# Substitutions in a minibinder directed at a Bacteroides XRE family transcriptional regulator

The starting design was a 91-residue helical minibinder modelled against an XRE family transcriptional regulator from Bacteroides. All structures and binding effects were computed rather than measured.

Target sequence: MMDRKELSFMIKNMRENSGVSKYRASKDSGLTEIQIGYMDDATHSYSIGNMFRYLNAIGGYLQIRSSIYKNSFILKSREDFVIAFKEMRATNQLSQKKAALKIGVNSAIITGIESRNIDTSVDKFIQCVYGLEYEIIVKKAN

Starting design: MSEEEEREIRRIMRRFERFIARLRRRYSEREVIEMFRYLKEIGQLDDVVTEAEEVELDSDDKNEEEVKELIKFIEEAFREYRRRGGRGRRR

Predicted structure:
């Protein structure tokens, strides 16, 4: 299973391989250079809302894919995740409560994602995706 | 810190009262408000708020390590603020 450090390293590498400085990413995302630095170092979690601001600024996005299920999803925003999560849960044929048990979180986390449209930490995001038998792929837009 | 900024920070802190109570065991209310103001100044407030709300919602014992790590991060940032002389000297 991927963790925060691996995901953050892939995003950082995409920025660096694209020749985009922290300064340029900061200007294009509206995040500060300090925030970009914290996200690159990944010693502390961050929101997927801020992750997508960073990804968008460097021309990146996420694909959610499964070796078990045939459906996949393109994520460019937190709102994309909400839609995809409902579909991932439906594909697993799980209620919110059963999905929470499978993922290993309180059901209030699932309700928060689906009904309250609140932001999600990258740690919980990864846990939810992999807990429902999907994986995260960092991709560059053409 | 203006009264307006302090009211905003207090509103945010109400979103995760149990987590704030953990900090208040060791820090005064004024110190906690300064912690959050500094987190806002360095661009970390949104991320910390997201995590604090999650630990508030995820109420069983398995999140204790996550709570401790978040507190550690906040304490380390606050230590840096105080070492730099924090603009609102108290005494």
């Amino acid at each position: 299973m991927m963790d925060r450090k691996e995901l953050s390293f892939m995003i950082k590498n995409m920025r660096e391989n694209s020749g985009v400085s922290k300064y340029r990413a900061s200007k294009d995302s509206g995040l500060t250079e300090i925030q970009i630095g914290y996200m690159d170092d990944a010693t502390h979690s961050y929101s997927i809302g801020n992750m997508f601001r960073y990804l968008n600024a460097i021309g990146g996005y996420l694909q959610i894919r499964s070796s078990i299920y045939k459906n996949s999803f393109i994520l460019k925003s937190r709102e994309d995740f909400v839609i995809a999560f409902k579909e991932m849960r439906a594909t697993n044929q799980l209620s919110q409560k059963k999905a929470a048990l499978k993922i290993g979180v309180n059901s209030a986390i699932i309700t928060g994602i689906e009904s309250r449209n609140i932001d999600t930490s990258v740690d919980k995001f990864i846990q939810c995706v992999y807990g429902l038998e999907y994986e995260i792929i960092v991709k560059k837009a053409n | 810190m203006s009264e307006e900024e302090e009211r905003e920070i207090r509103r945010i802190m109400r979103r995760f009262e149990r987590f704030i109570a953990r900090l208040r065991r060791r820090y005064s209310e004024r110190e906690v408000i300064e912690m959050f103001r500094y987190l806002k100044e360095i661009g970390q407030l949104d991320d910390v708020v997201t995590e604090a709300e999650e630990v508030e919602l995820d109420s069983d014992d398995k999140n204790e390590e996550e709570v401790k790590e978040l507190i550690k991060f906040i304490e380390e940032a606050f230590r840096e603020y105080r070492r730099r002389g924090g603009r609102g000297r108290r005494r």

Binder helix 4 formed most of the interface. At one end, Gln44 lay against target Tyr38, and Asp47 hydrogen-bonded to target Ser47 and Asn50. Further along, Thr50 and Glu54 met the target loop around Ser121, and Leu57 rested on target Ala108 and Ile109. Binder Asp58 and Glu66 formed salt bridges with target Lys124, while Phe73 in helix 5 contacted target Tyr38 and His44.

Each mutant was built from and compared with the best design up to that point, termed the reference. Residues belong to the binder unless assigned to the target.

## 1. D58E

Our calculations indicated that D58E favored complex formation. In the loop after helix 4, the longer Glu58 kept the contact and backbone hydrogen bond with target Asn106 but lost target Ile109 and the Lys124 salt bridge. These contacts did not explain the gain. The mutant became the reference.

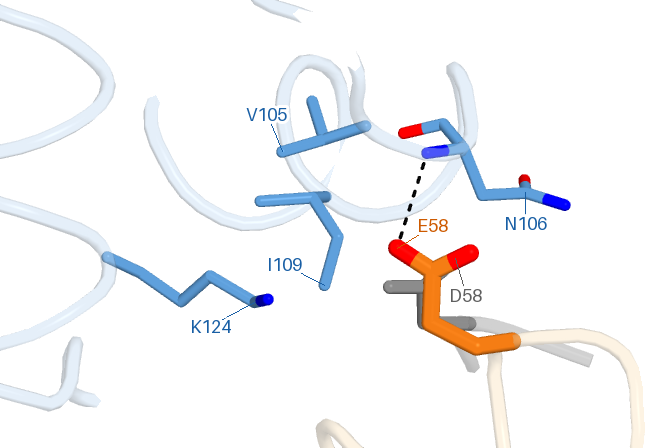
D58E near target Asn106, Ile109 and Lys124, with the old side chain gray, the new one orange and target residues blue. Each close-up shows one of several predicted models, with close polar atoms joined by dashes; only those that persist from model to model count as bonds in the text.

## 2. D47P

Predicted binding of D47P was far weaker than that of the reference. Pro47 still touched target Tyr46 but lost the hydrogen bonds to target Ser47 and Asn50, and Thr50 also lost contact with target Ser47. Removing the carboxylate probably dismantled this polar anchor, and proline may also have strained helix 4. Asp47 was retained.

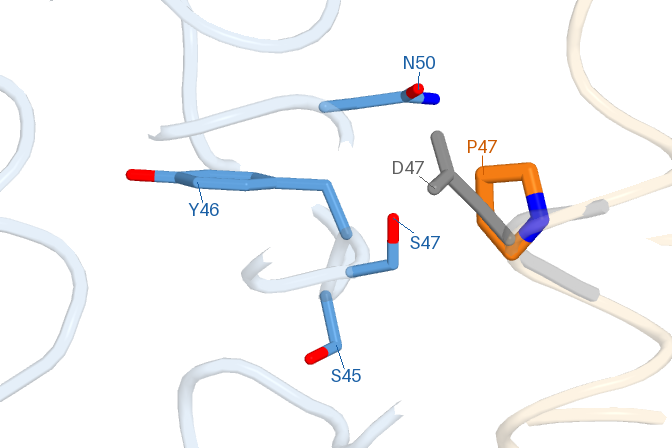
D47P beside target Tyr46, Ser47 and Asn50.

## 3. I42W

I42W was classed as neutral for modelled binding. Ile42 in helix 3 had only grazed the target, whereas Trp42 lay against target Tyr38, His44 and Ser45 and made backbone hydrogen bonds to target Ser45 and Tyr46. The binder adopted a different pose, however, so these contacts were not simple additions to the old interface. The substitution was not kept.

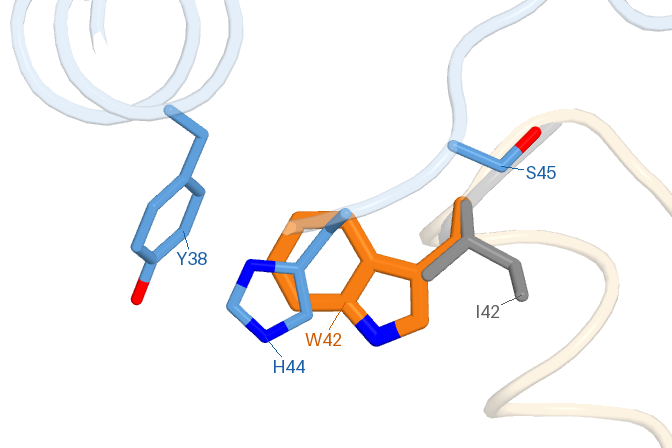
I42W near target Tyr38, His44 and Ser45, with the old binder superposed on the new pose.

## 4. F73L

Per the model, F73L probably impaired recognition of the target. Phe73 had contacted target Tyr38 and His44, but Leu73 reached only the histidine. Glu51 lost a hydrogen bond to that histidine while Glu76 gained one, and Ile42 engaged target Thr32 and Ile34. An aromatic ring appeared better suited to spanning the two target rings, and Phe73 stayed.

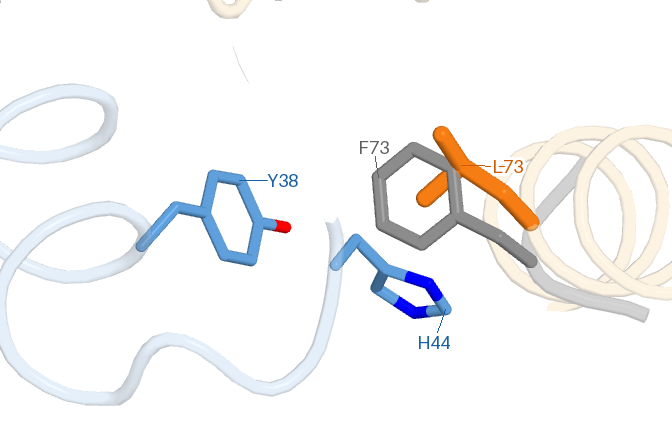
F73L next to target Tyr38 and His44.

## 5. L57N

Calculations indicated that L57N disfavored complex formation. Leu57 had covered target Ala108 and Ile109 and made a backbone hydrogen bond to target Asn106; Asn57 kept only the alanine contact. A polar amide was presumably a poor match for this nonpolar patch, and the mutant was discarded.

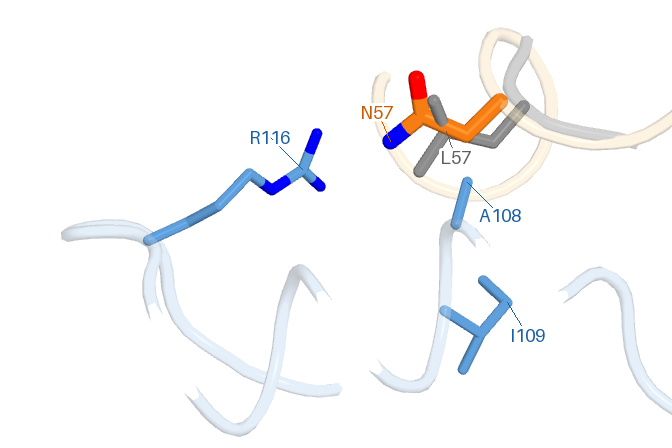
L57N with target Ala108, Ile109 and Arg116.

## 6. Q44L

Predicted binding of Q44L was far stronger than that of the reference. Gln44 had contacted only target Tyr38, whereas Leu44 also reached target Gln35. Nearby, Ile42 gained a backbone hydrogen bond to target Thr32 and contact with target Ile34. A nonpolar side chain probably sat better against the tyrosine ring, where it could be buried without shedding water from an amide. Q44L was carried forward.

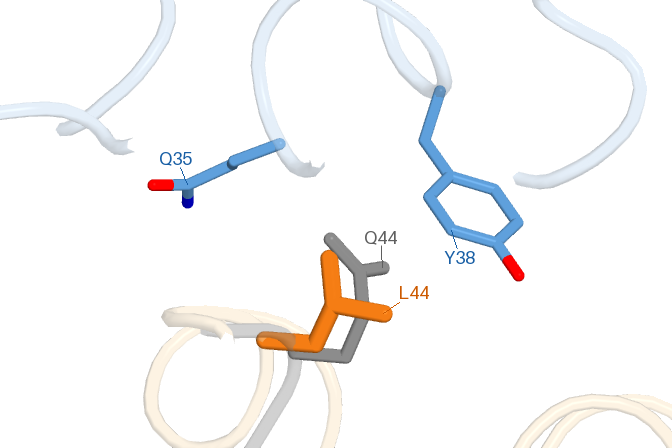
Q44L beside target Gln35 and Tyr38.

## 7. E54D

E54D was classed as strongly destabilizing for the modelled complex. Asp54 kept a hydrogen bond to target Ser121 and contact with target Lys124, but lost the serine backbone bond and the packing against that serine and target Ile109. Among other shifts, Glu51 left target His44 for the backbone of target Ser45. With charge unchanged, the shorter reach was the likely cause. Glu54 was retained.

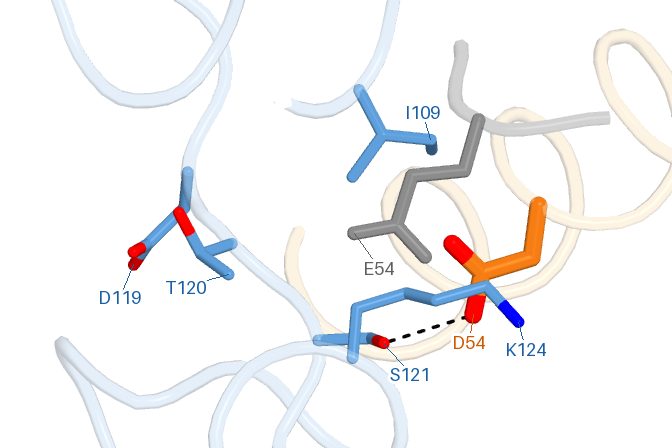
E54D among target Ile109, Ser121 and Lys124.

## 8. D47G and E51Q

Per the model, D47G with E51Q probably impaired recognition. Gly47 lost the hydrogen bonds to target Gln35, Ser47 and Asn50 and the contact with target Tyr46. Gln51 reproduced the glutamate's contacts with target His44 and Ser45. Loss of Asp47 was the more plausible cause, consistent with D47P, although the pair did not isolate it. Neither substitution was kept from this mutant.

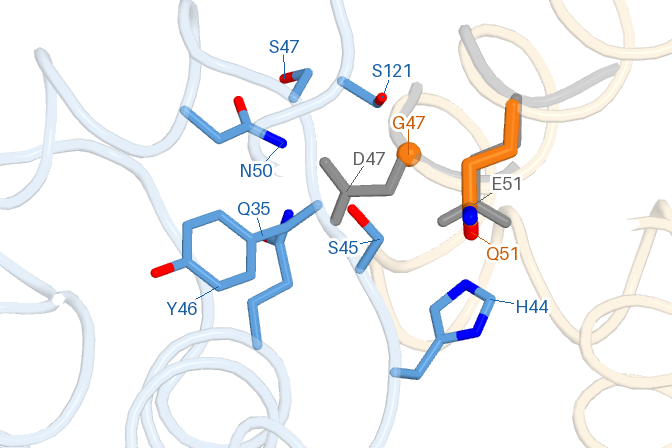
D47G and E51Q near target Gln35, His44, Ser45, Ser47 and Asn50.

## 9. E66Q and F73Y

Our calculations found E66Q with F73Y neutral toward complex formation. Gln66 gave up the salt bridge to target Lys124, while Tyr73 preserved the contacts with target Tyr38 and His44. Unless the effects cancelled, that salt bridge was dispensable and either aromatic ring sufficed. The reference was unchanged.

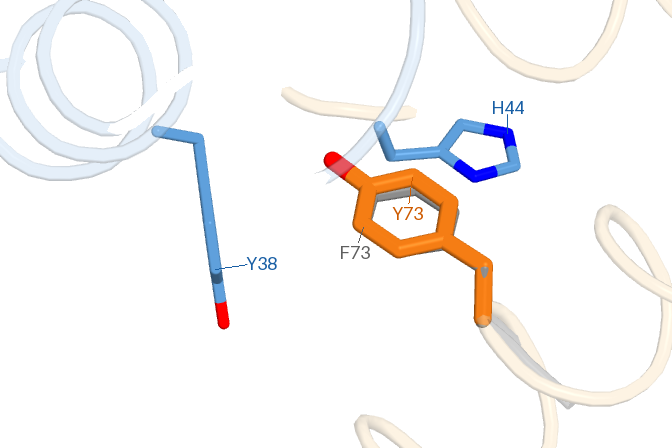
F73Y against target Tyr38 and His44.

## 10. T50I and I74A

Predicted binding of the T50I and I74A mutant fell far below that of the reference. Ile50 met the same target residues as threonine (Ser47, Asp119, Thr120 and Ser121), position 74 had no persistent target contact in either form, and Glu51 gained a hydrogen bond to the target Ser45 backbone. The contacts did not account for the loss. Crowding at position 50 and poorer internal packing around helix 5 were both possible, and the pair was rejected.

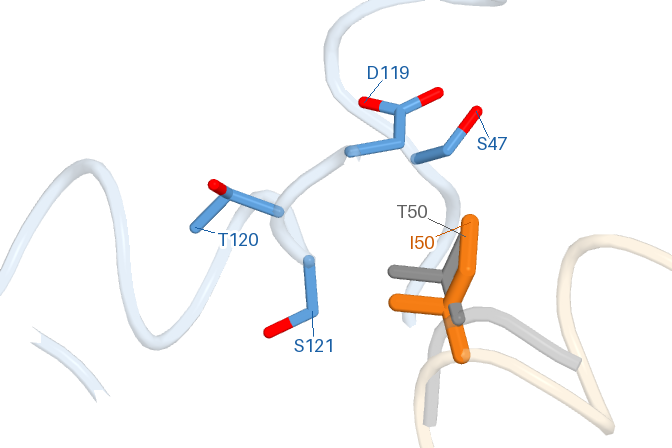
T50I beside target Ser47, Asp119, Thr120 and Ser121.

## 11. E51Q and E53Q

E51Q with E53Q was classed as stabilizing for the modelled complex. Gln51 left target His44 and hydrogen-bonded to the backbone of target Ser45, while position 53 only brushed target Ile118 before and after. Removing two negative charges from helix 4 may have eased burial or reduced repulsion near target Asp119, but neither substitution could be credited alone. Both entered the reference.

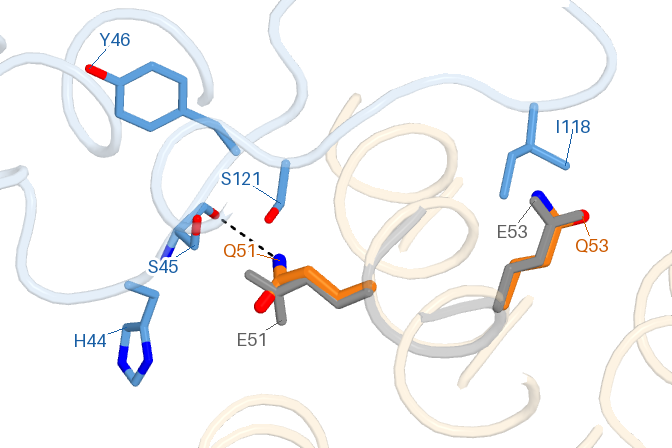
E51Q and E53Q near target His44, Ser45 and Ile118.

## 12. G43A and F73K

Per the model, G43A with F73K probably impaired recognition. Loop residue Ala43 touched target Ile34 but lost the glycine's backbone hydrogen bond to target Gln35. Lys73 lost target Tyr38 and scarcely reached target His44. Neighboring contacts also rearranged, with Ile42 leaving target Thr32 and Ile34. Either reduced loop flexibility or the missing aromatic ring could have contributed, the latter in line with F73L. Both were discarded.

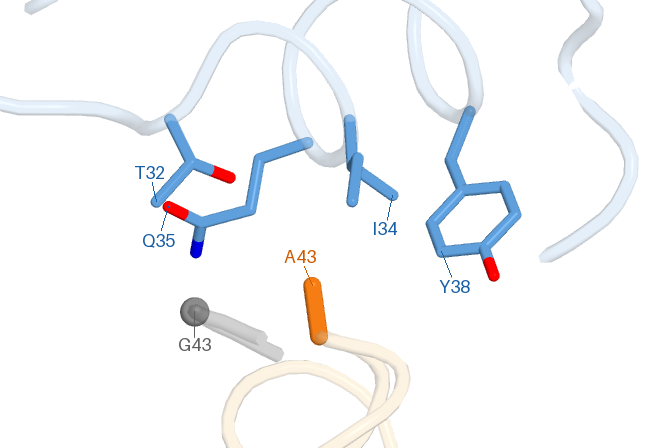
G43A near target Thr32, Ile34, Gln35 and Tyr38.

## 13. I71V

Calculations indicated that I71V disfavored complex formation. Neither side chain at this helix 5 position made lasting contact with the target, and the only change was a new contact between Glu58 and target Val105. Any effect was presumably indirect, perhaps through looser packing within the binder. Ile71 stayed.

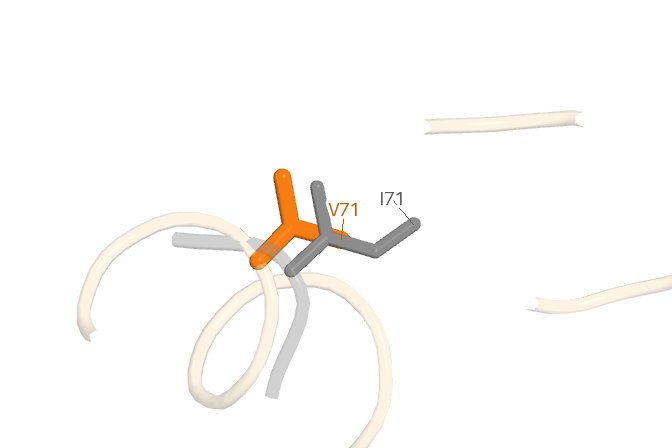
I71V, with no target residue close enough to be drawn.

## 14. V48I

Predicted binding of V48I was about equal to that of the reference. Although it lay in helix 4, position 48 did not engage the target consistently with either side chain, so the extra carbon was apparently accommodated outside the interface. The substitution was not adopted.

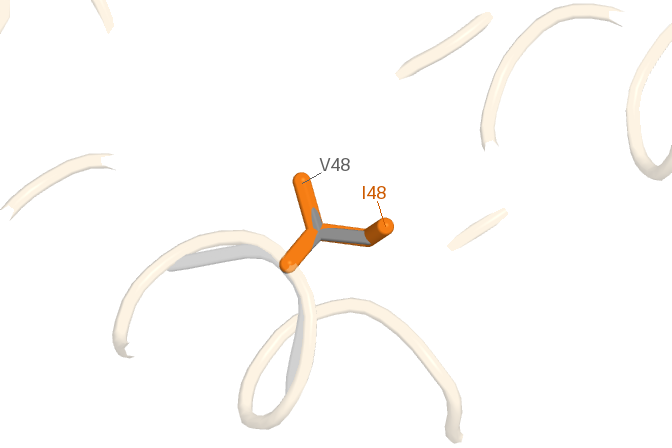
V48I, with no target residue near enough to appear.

## 15. T50V and E58Q

T50V with E58Q was classed as neutral for modelled binding. Val50 kept all the threonine's contacts, suggesting that the hydroxyl was unnecessary. In this reference, Glu58 contacted target Asn106 and Ile109 and formed a salt bridge with target Lys124; Gln58 largely withdrew from them. Barring compensation, neither feature mattered greatly. The reference stood.

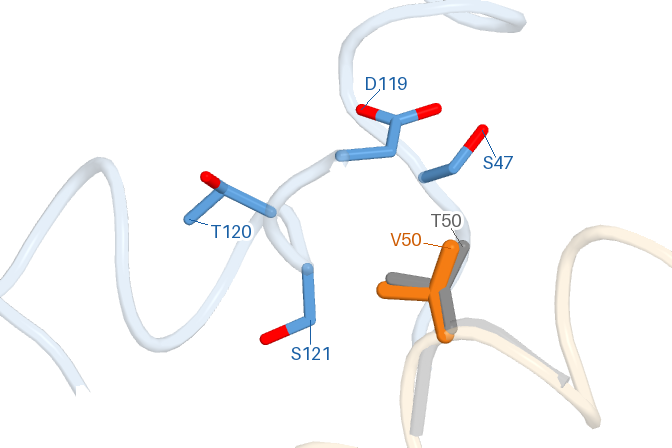
T50V with target Ser47, Asp119, Thr120 and Ser121.

## 16. L44P

Per the model, L44P probably left recognition intact. Like leucine, Pro44 lay against target Gln35 and Tyr38. Its ring supplied a nonpolar surface, and proline is often tolerated at the start of a helix, where its missing amide hydrogen costs little. Leu44 was retained.

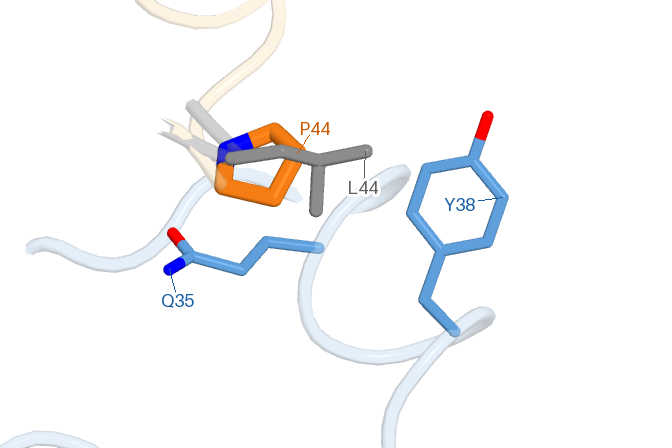
L44P against target Gln35 and Tyr38.

## 17. E58M

Our calculations found E58M neutral toward complex formation. Met58 only skimmed target Asn106 and lost target Ile109 and the Lys124 salt bridge, while Leu57 also lost target Ile109. Together with the E58Q pair, this suggested that position 58 needed no charge. Glu58 stayed.

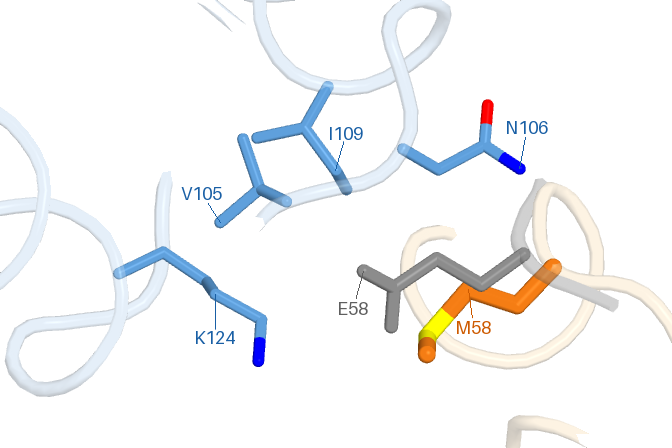
E58M near target Asn106, Ile109 and Lys124.

## 18. T50A

Predicted binding of T50A roughly matched that of the reference. Ala50 kept target Ser47 and Asp119 but no longer reached target Thr120 or Ser121. Gln53 gained contact with target Ile118, and Glu54 lost target Ile109. A small side chain thus appeared sufficient, but the substitution was not carried forward.

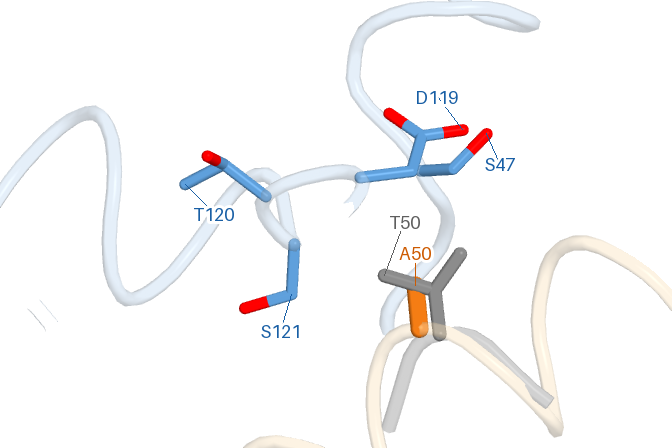
T50A facing target Ser47, Asp119, Thr120 and Ser121.

## 19. L57I

L57I was classed as neutral for modelled binding. Ile57 preserved the contacts with target Ala108 and Ile109 and added target Asn106. Set beside L57N, this implied that nonpolar character mattered more than branching. Leu57 was retained.

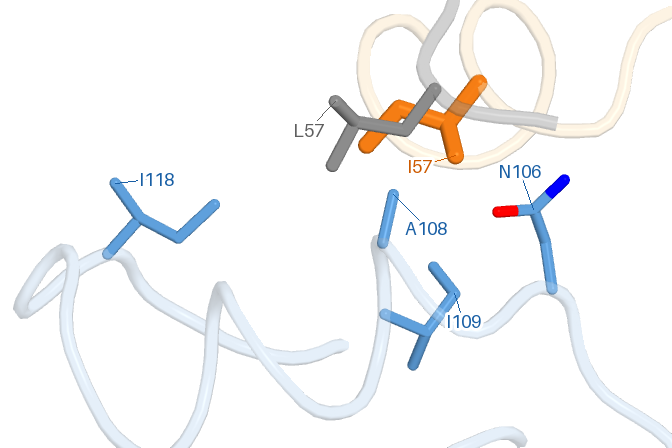
L57I beside target Asn106, Ala108 and Ile109.

## Final design and interface preferences

The best design carried Q44L, E51Q, E53Q and D58E. It was predicted to bind far better than the starting design, and its interface was modelled with confidence.

Final design: MSEEEEREIRRIMRRFERFIARLRRRYSEREVIEMFRYLKEIGLLDDVVTQAQEVELESDDKNEEEVKELIKFIEEAFREYRRRGGRGRRR

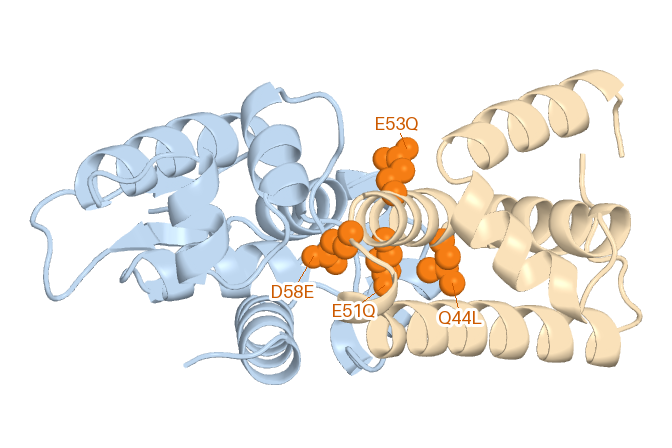
The final complex, with the target pale blue, the binder pale orange and side chains that differ from the start as orange spheres.

The predictions favored two polar anchors in helix 4: Asp47, bonding to target Gln35, Ser47 and Asn50, and Glu54, long enough to reach the target Ser121 backbone. Around these, they favored nonpolar residues at position 44 (leucine or proline) against target Tyr38 and at position 57 (leucine or isoleucine) against target Ala108 and Ile109. An aromatic ring at position 73 was preferred for spanning target Tyr38 and His44.

Glutamines at positions 51 and 53 were favored as a pair. Position 50 tolerated small side chains, and position 58 preferred glutamate to aspartate but also accepted uncharged residues. The salt bridges from positions 58 and 66 to target Lys124 each appeared dispensable.

The predictions argued against removing Asp47, shortening Glu54, placing a polar amide at position 44 or 57, and losing the ring at position 73. They also disfavored trimming Ile71, despite its lying outside the interface, and the combinations T50I with I74A and G43A with F73K.